Scientist: The target is a BFN domain-containing protein from Verrucomicrobiota, and its partner is a 64-residue minibinder.

Target sequence: MSNDVLEIEVRAVFPTSGGCAVFLGNDEKVFIIYVDQSVGAAIMMFMRSTPKPRPQTHDLIADILLALGAKVERVIINDFSEGVYYARLIISAENELHERKIVELDARPSDSMAMAIQQHAPIYITRNVWDEVEDMSAVLRKAEEGGPENRTFGGPE

Starting binder: GLEPYRRELDALLAQNLSEDSREYFTELYDAFYDVVVKNPGSRALTTRQHFDFVFTMIRMELNQ

Backbone model:
Amino acid sequence: MSNDVLEIEVRAVFPTSGGCAVFLGNDEKVFIIYVDQSVGAAIMMFMRSTPKPRPQTHDLIADILLALGAKVERVIINDFSEGVYYARLIISAENELHERKIVELDARPSDSMAMAIQQHAPIYITRNVWDEVEDMSAVLRKAEEGGPENRTFGGPE
Amino acid sequence: GLEPYRRELDALLAQNLSEDSREYFTELYDAFYDVVVKNPGSRALTTRQHFDFVFTMIRMELNQ
């Protein structure tokens, strides 16, 4: 049996009272993951390319990866259990012999998405998780029609 | 089941909002309502989480 994955993207991020709602998906389906406020703010800043007065934690992580000859290759949202999503952060590094090594890390989907957006790496979801998520496409369409007072952030512009 | 959420919506919409905002938030609530009724027993989001998005957006607008 093949391990099917689908490429998805962050479509929008909206602030909430306890954090942020991140809309993820493709043309066929969109779903929501709720993330904490600090990482949600980082995602919003990376999506808007907002200048920052000082580096975020994810900027420091990116600098560490660069210093080590490493990069984020992809993120895979690969499990959902007890109301919580799980992700694999896939990193490659080149050693002194020019050999690329692959490292897979268990990471929060929020941190993984922030790194992926910052570094323009693709985000995937496994078919089994994709089949369980609720379709929020109509919600996203309506939310993106928001009034002038709402702060919305769309996906690709 | 869902009557308390509708009552909460109506209470928020009765506050100082434009008619355009009332229409927008009603339609957004209805979009979430449709997701809830189509997905009974969802493991991904609680019923409350579906509507908290709308309620938060209304409260943000009321604070402007």

Where do they meet?

Colleague: The target site spans strands bearing Phe14, Tyr34 and Phe80, loops bearing Ser17, Glu134 and Met136, and a helix bearing Val139, Lys142 and Ala143. All structures and binding effects here are computed, not measured. Each step compares a binder variant with the best design so far, the reference.

Scientist: Would you expect Phe32 to His to destabilise the complex?

Colleague: Yes, it is likely destabilised. Phe32, on the binder's second helix, rests against target Ile32, Met136 and Val139. Histidine keeps only Val139, suggesting that a smaller, polar ring covers this hydrophobic patch poorly.

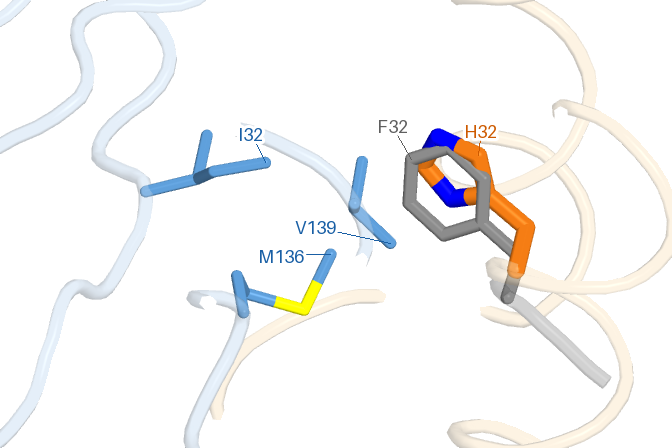
Phe32 to His, with the old side chain gray, the new one orange, and target Ile32, Met136 and Val139 blue. Each close-up shows one of several predicted models, with close polar atoms joined by dashes; the description keeps to bonds found in a majority of the models.

Scientist: What's the binding verdict on Thr56 to His?

Colleague: Indifferent: no real change is predicted. This third-helix position keeps touching target Thr16 and Ser17 and adds a hydrogen bond to the Ser17 backbone. Binder Phe53 loses target Ala143, perhaps offsetting that gain.

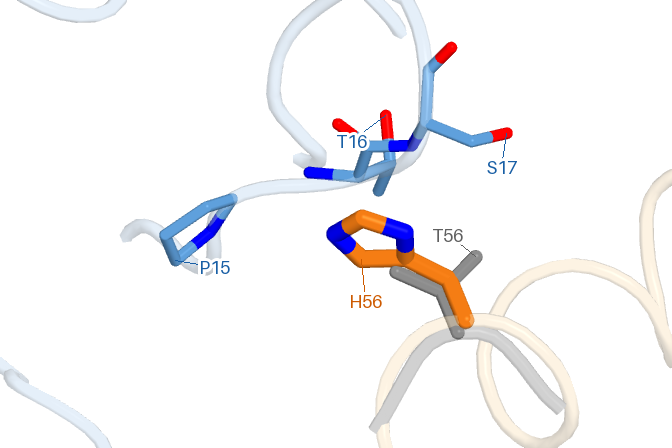
Thr56 to His beside target Pro15, Thr16 and Ser17.

Scientist: Is binding lower or higher after Gln64 to His?

Colleague: Neither; predicted binding is essentially the same. This is the binder's last residue, and neither side chain holds steady contact with the target.

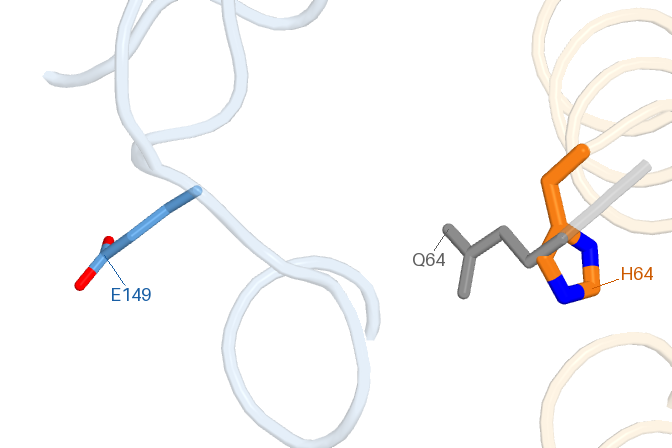
Gln64 to His, with target Glu149.

Scientist: Were the binder to carry His50 to Phe, how would it fare?

Colleague: Likely worse than the reference. His50, on the third helix, hydrogen-bonds to target Glu134. Phenylalanine cannot, and leans on target Met136 instead. The lost bond seems to outweigh even the new ones formed elsewhere.

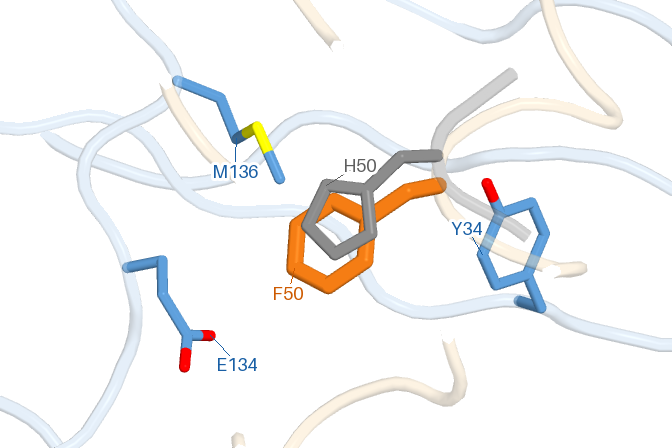
His50 to Phe near target Tyr34, Glu134 and Met136.

Scientist: Would ordering Glu27 to Asp give me a better binder?

Colleague: No, an equivalent one is predicted. The shorter acid on the second helix still touches target Lys142 but loses their salt bridge. It also escapes the like charge of target Glu145, so the effects may cancel.

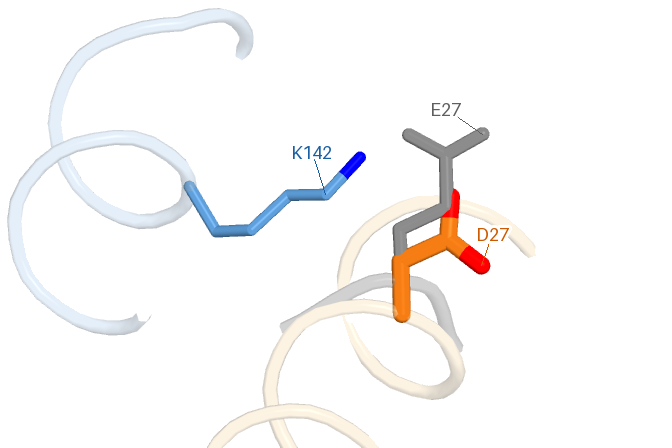
Glu27 to Asp beside target Lys142.

Scientist: Would you expect Val35 to Leu to destabilise the complex?

Colleague: Yes, that is likely. Val35, on the second helix, fits against target Glu134 and Met136. Leucine keeps only Met136, and binder Glu27 loses its salt bridge, so the extra bulk may shift the helix.

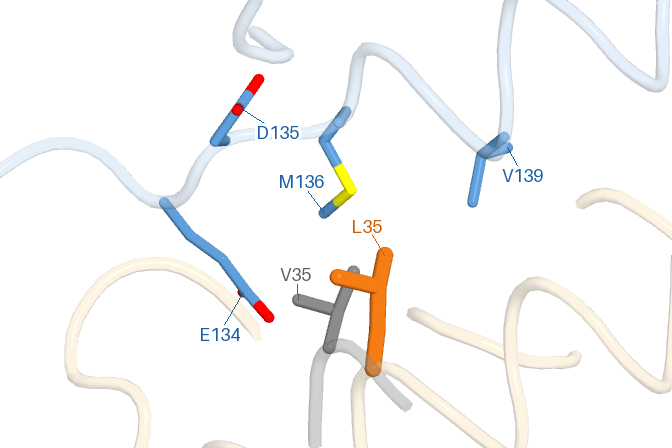
Val35 to Leu near target Glu134, Met136 and Val139.

Scientist: What's the verdict on Leu28 to Arg?

Colleague: Unfavorable: much weaker predicted binding. Leu28 lies against target Lys142 and Ala143. The variant cannot be placed reliably, so its contacts are unknown, but a long, positive side chain plausibly fits badly beside a lysine.

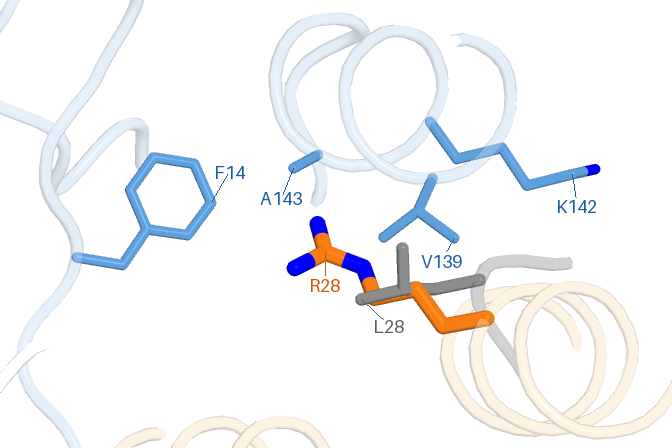
Leu28 to Arg, with target Phe14, Val139, Lys142 and Ala143.

Scientist: Is binding lower or higher after Glu27 to Gly?

Colleague: Much higher, by prediction, and this becomes the reference. Glycine gives up the salt bridge and only grazes target Lys142, while binder Gln49 and His50 settle against target Tyr34, His50 with a hydrogen bond. Aspartate also avoids target Glu145 without benefit, so charge relief seems insufficient; removing the side chain may let the binder seat better.

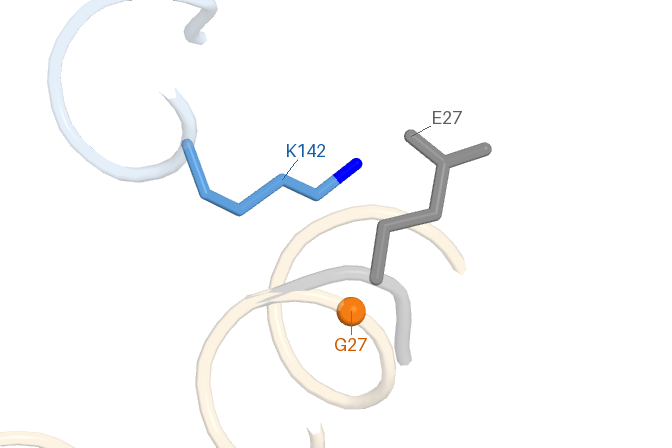
Glu27 to Gly beside target Lys142.

Scientist: How would the binder fare with Arg43 to Ile and Thr56 to Ser?

Colleague: Likely better than the reference, and both carry forward. In the binder's loop, Arg43 scarcely reaches the target, whereas isoleucine makes hydrophobic contact with target Phe80. Ser56 stays against target Thr16 and adds hydrogen bonds to Ser17's backbone and side chain. Either substitution could supply the gain.

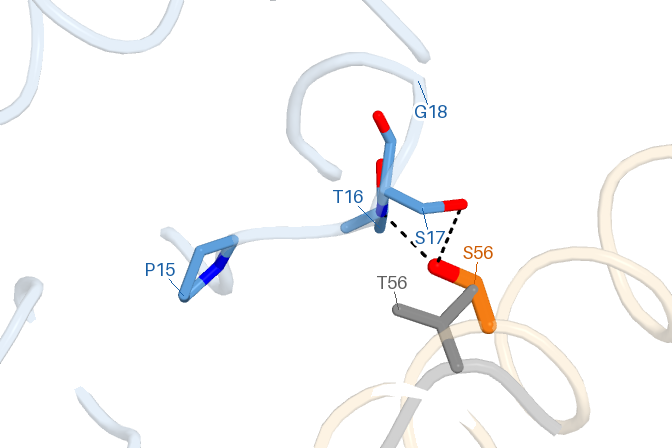
Thr56 to Ser beside target Pro15, Thr16, Ser17 and Gly18.

Scientist: Would ordering Tyr24 to Glu with Val35 to Met give me a better binder?

Colleague: No, a far worse one is predicted. Tyr24, on the second helix, hydrogen-bonds to the target's Ala143 backbone and touches Gly146 and Arg151; binder Val35 meets target Glu134 and Met136. Neither replacement keeps steady contact, and the binder docks differently. Their individual shares are unclear.

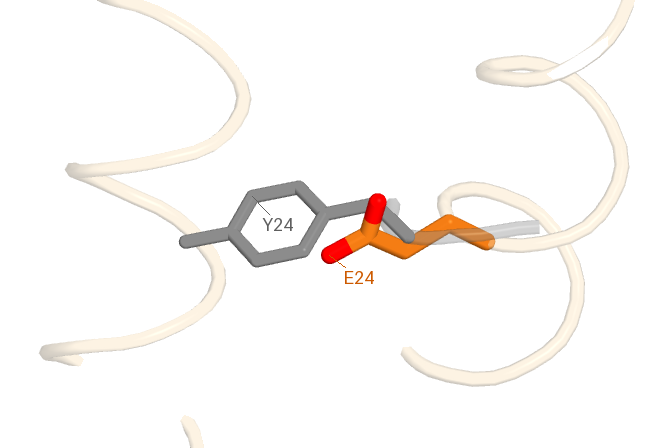
Tyr24 to Glu, with the old binder overlaid on the new pose and no target residue near enough to draw.

Scientist: Would you expect Gln64 to Arg to destabilise the complex?

Colleague: No, stability likely stays the same. Like glutamine and histidine, arginine finds no lasting partner from the binder's tail.

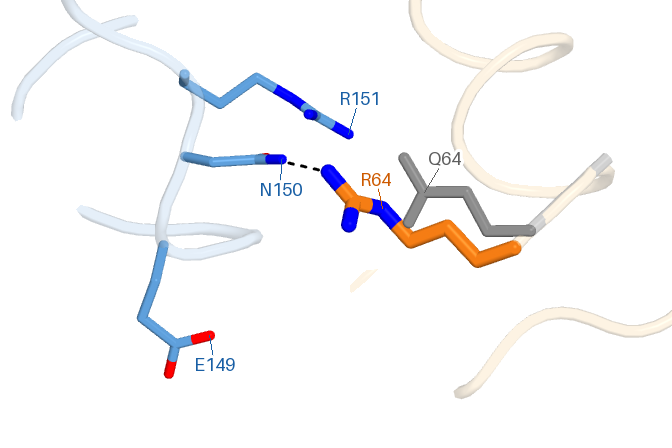
Gln64 to Arg, with target Glu149, Asn150 and Arg151.

Scientist: What's the binding verdict on Ile43 to Thr?

Colleague: Unfavorable: binding is expected to be much weaker. Threonine only brushes target Phe80, and binder Asn39 loses its hydrogen bond to target Glu134. This lone substitution suggests that isoleucine's hydrophobic contact helps anchor the loop.

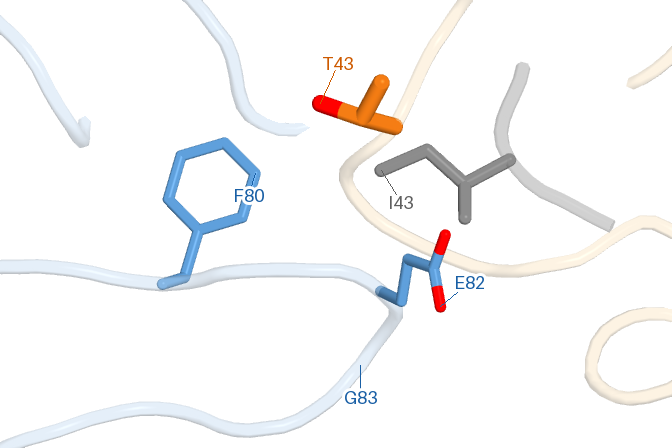
Ile43 to Thr near target Phe80, Glu82 and Gly83.

Scientist: Is binding lower or higher after Ser21 to Phe with Phe25 to Ile?

Colleague: Much lower, by prediction. Neither second-helix position has firm target contact before or after, though Phe25 skims target Arg151. Elsewhere, binder Phe32 loses target Met136 and binder Ile43 loses target Phe80. Local contacts don't explain this; the binder's own packing may be disturbed.

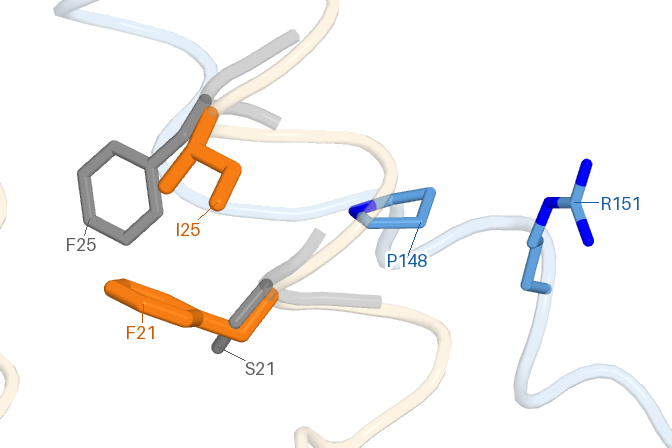
Ser21 to Phe and Phe25 to Ile, with target Pro148 and Arg151.

Scientist: Were the binder to carry Tyr24 to Ile and Gln49 to Ile, how would it fare?

Colleague: Likely far worse than the reference. Ile24 keeps only target Gly146, losing tyrosine's hydrogen bond, while position 49 on the third helix still meets target Tyr34. Binder His50 also loses its bond to target Glu134. The missing tyrosine is a plausible cause, but isn't isolated.

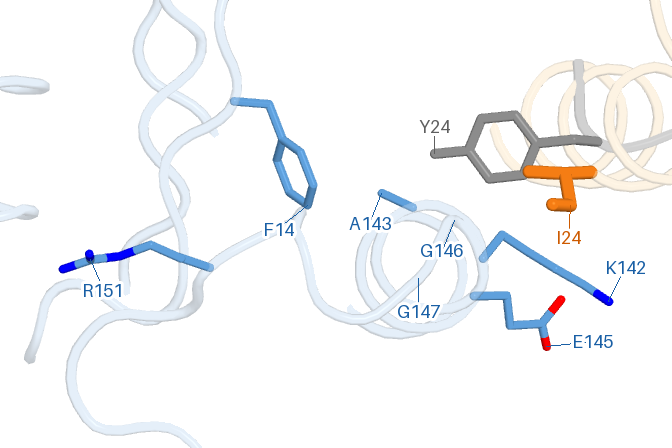
Tyr24 to Ile near target Ala143, Gly146 and Arg151.

Scientist: Would ordering Gly41 to Lys with Met60 to Phe improve my binder?

Colleague: No, it is predicted to be equivalent. Lys41 gives the loop only a glancing contact with target Glu132. Phe60 gives up methionine's contacts with target Pro15 and Thr16 and hardly reaches Arg151. Those contacts may be dispensable, unless the substitutions compensate.

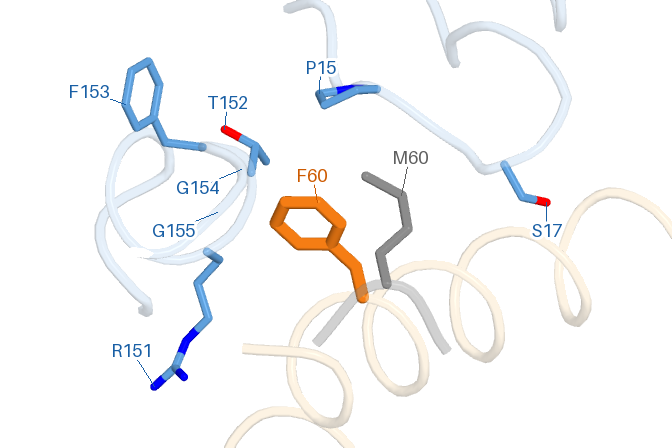
Met60 to Phe, with target Pro15, Ser17 and Arg151.

Scientist: Would you expect Leu28 to Val to destabilise the complex?

Colleague: No, stability is likely unchanged. Valine keeps the second helix's contact with target Ala143 and adds Lys142. A smaller hydrophobic side chain apparently suffices.

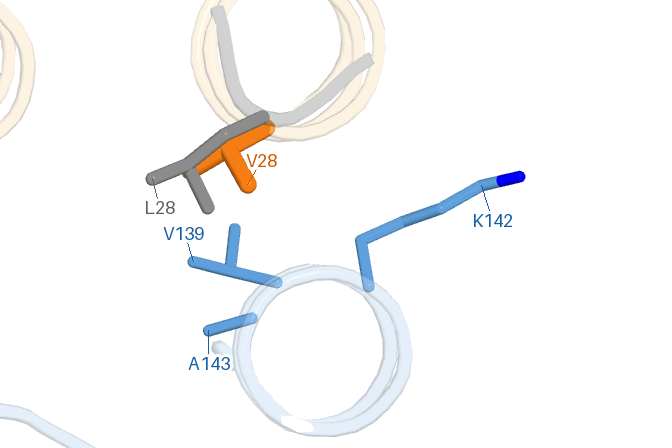
Leu28 to Val beside target Val139, Lys142 and Ala143.

Scientist: What's the verdict on Phe25 to Gln with Ala31 to Ile?

Colleague: Unfavorable: far weaker predicted binding. Binder Ala31 sits against target Val139 and Lys142, while Phe25 has little target contact. No dependable arrangement emerges for the variant. Isoleucine might crowd the target helix, or losing Phe25 might loosen the binder's fold.

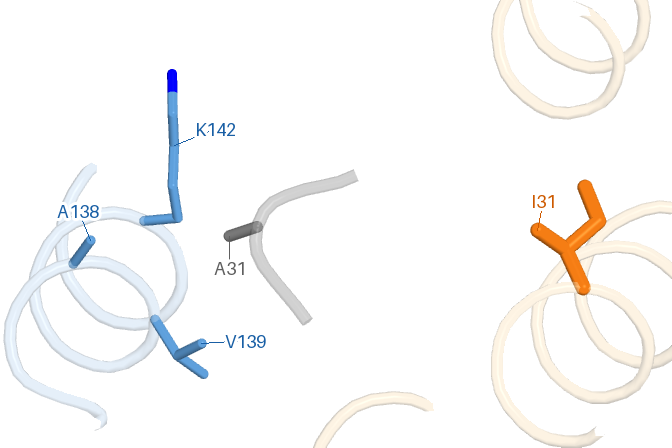
Ala31 to Ile, overlaid on the earlier design's pose, with target Ala138, Val139 and Lys142.

Scientist: Is binding lower or higher after Gly27 to Tyr?

Colleague: Lower, as modelled. Tyrosine makes no more of target Lys142 than glycine does, and binder Asn39 and Ser56 each lose a hydrogen bond to the target. That fits the idea that bulk here hinders seating.

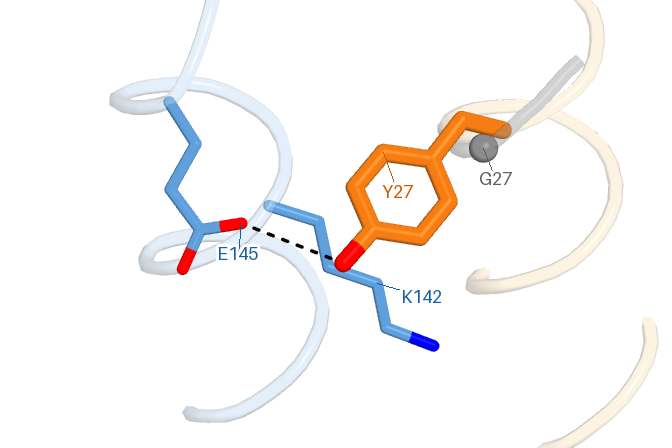
Gly27 to Tyr beside target Lys142 and Glu145.

Scientist: How would the binder fare with Tyr24 to Asn and Gln49 to Trp?

Colleague: Likely worse than the reference. Asn24 retains target Gly146 but loses Ala143 and Arg151, while Trp49 stays against target Tyr34. Asparagine may be too short to replace tyrosine, though tryptophan's effect can't be separated.

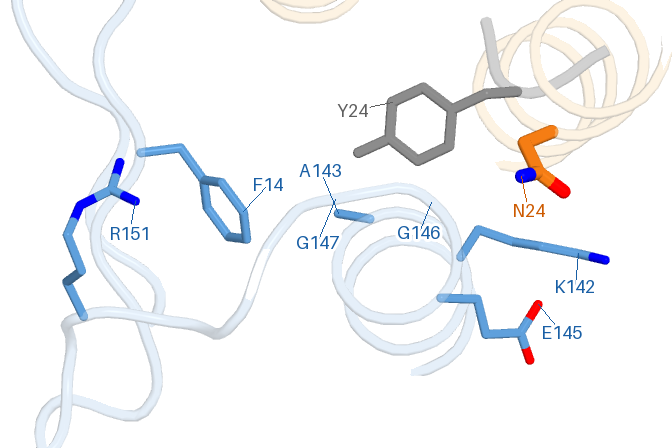
Tyr24 to Asn near target Ala143, Gly146 and Arg151.

Scientist: Which design ranks best overall?

Colleague: The one carrying Glu27 to Gly, Arg43 to Ile and Thr56 to Ser. It is predicted to bind far better than the start, with a confidently modelled interface.

Its sequence: GLEPYRRELDALLAQNLSEDSREYFTGLYDAFYDVVVKNPGSIALTTRQHFDFVFSMIRMELNQ

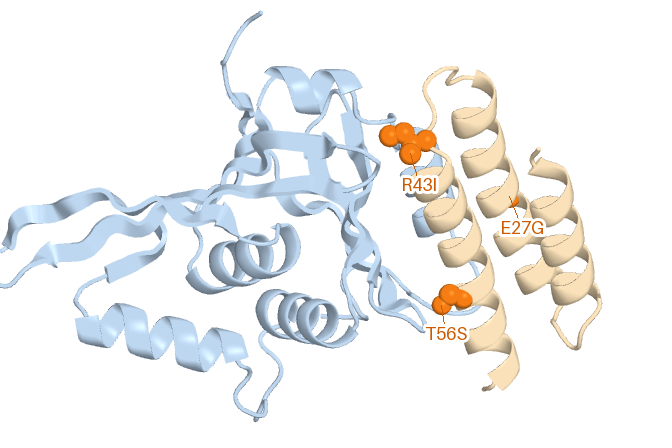
The final complex, with the target pale blue, the binder pale orange, and side chains that differ from the start as orange spheres.

Scientist: So what does this target want from a binder?

Colleague: On the binder's second helix, the predictions favor Phe32 and a compact Val35 against the patch around target Met136, leucine or valine at 28, and glycine at 27. Keeping binder Tyr24, Phe25 and Ala31 also looks sensible, though that evidence comes from paired substitutions.

In the loop, they favor hydrophobic Ile43 against target Phe80. On the third helix, they favor hydrogen bonding, from His50 to target Tyr34 and Glu134 and, less certainly, from Ser56 to target Ser17. Binder Phe53 covers the target's aromatic strand residues, but is never varied.

Binder position 64 appears tolerant, as may 41 and 60. The predictions argue against arginine at 28, bulk at 27 or 35, smaller polar residues at 32 or 43, and a ring that cannot hydrogen-bond at 50.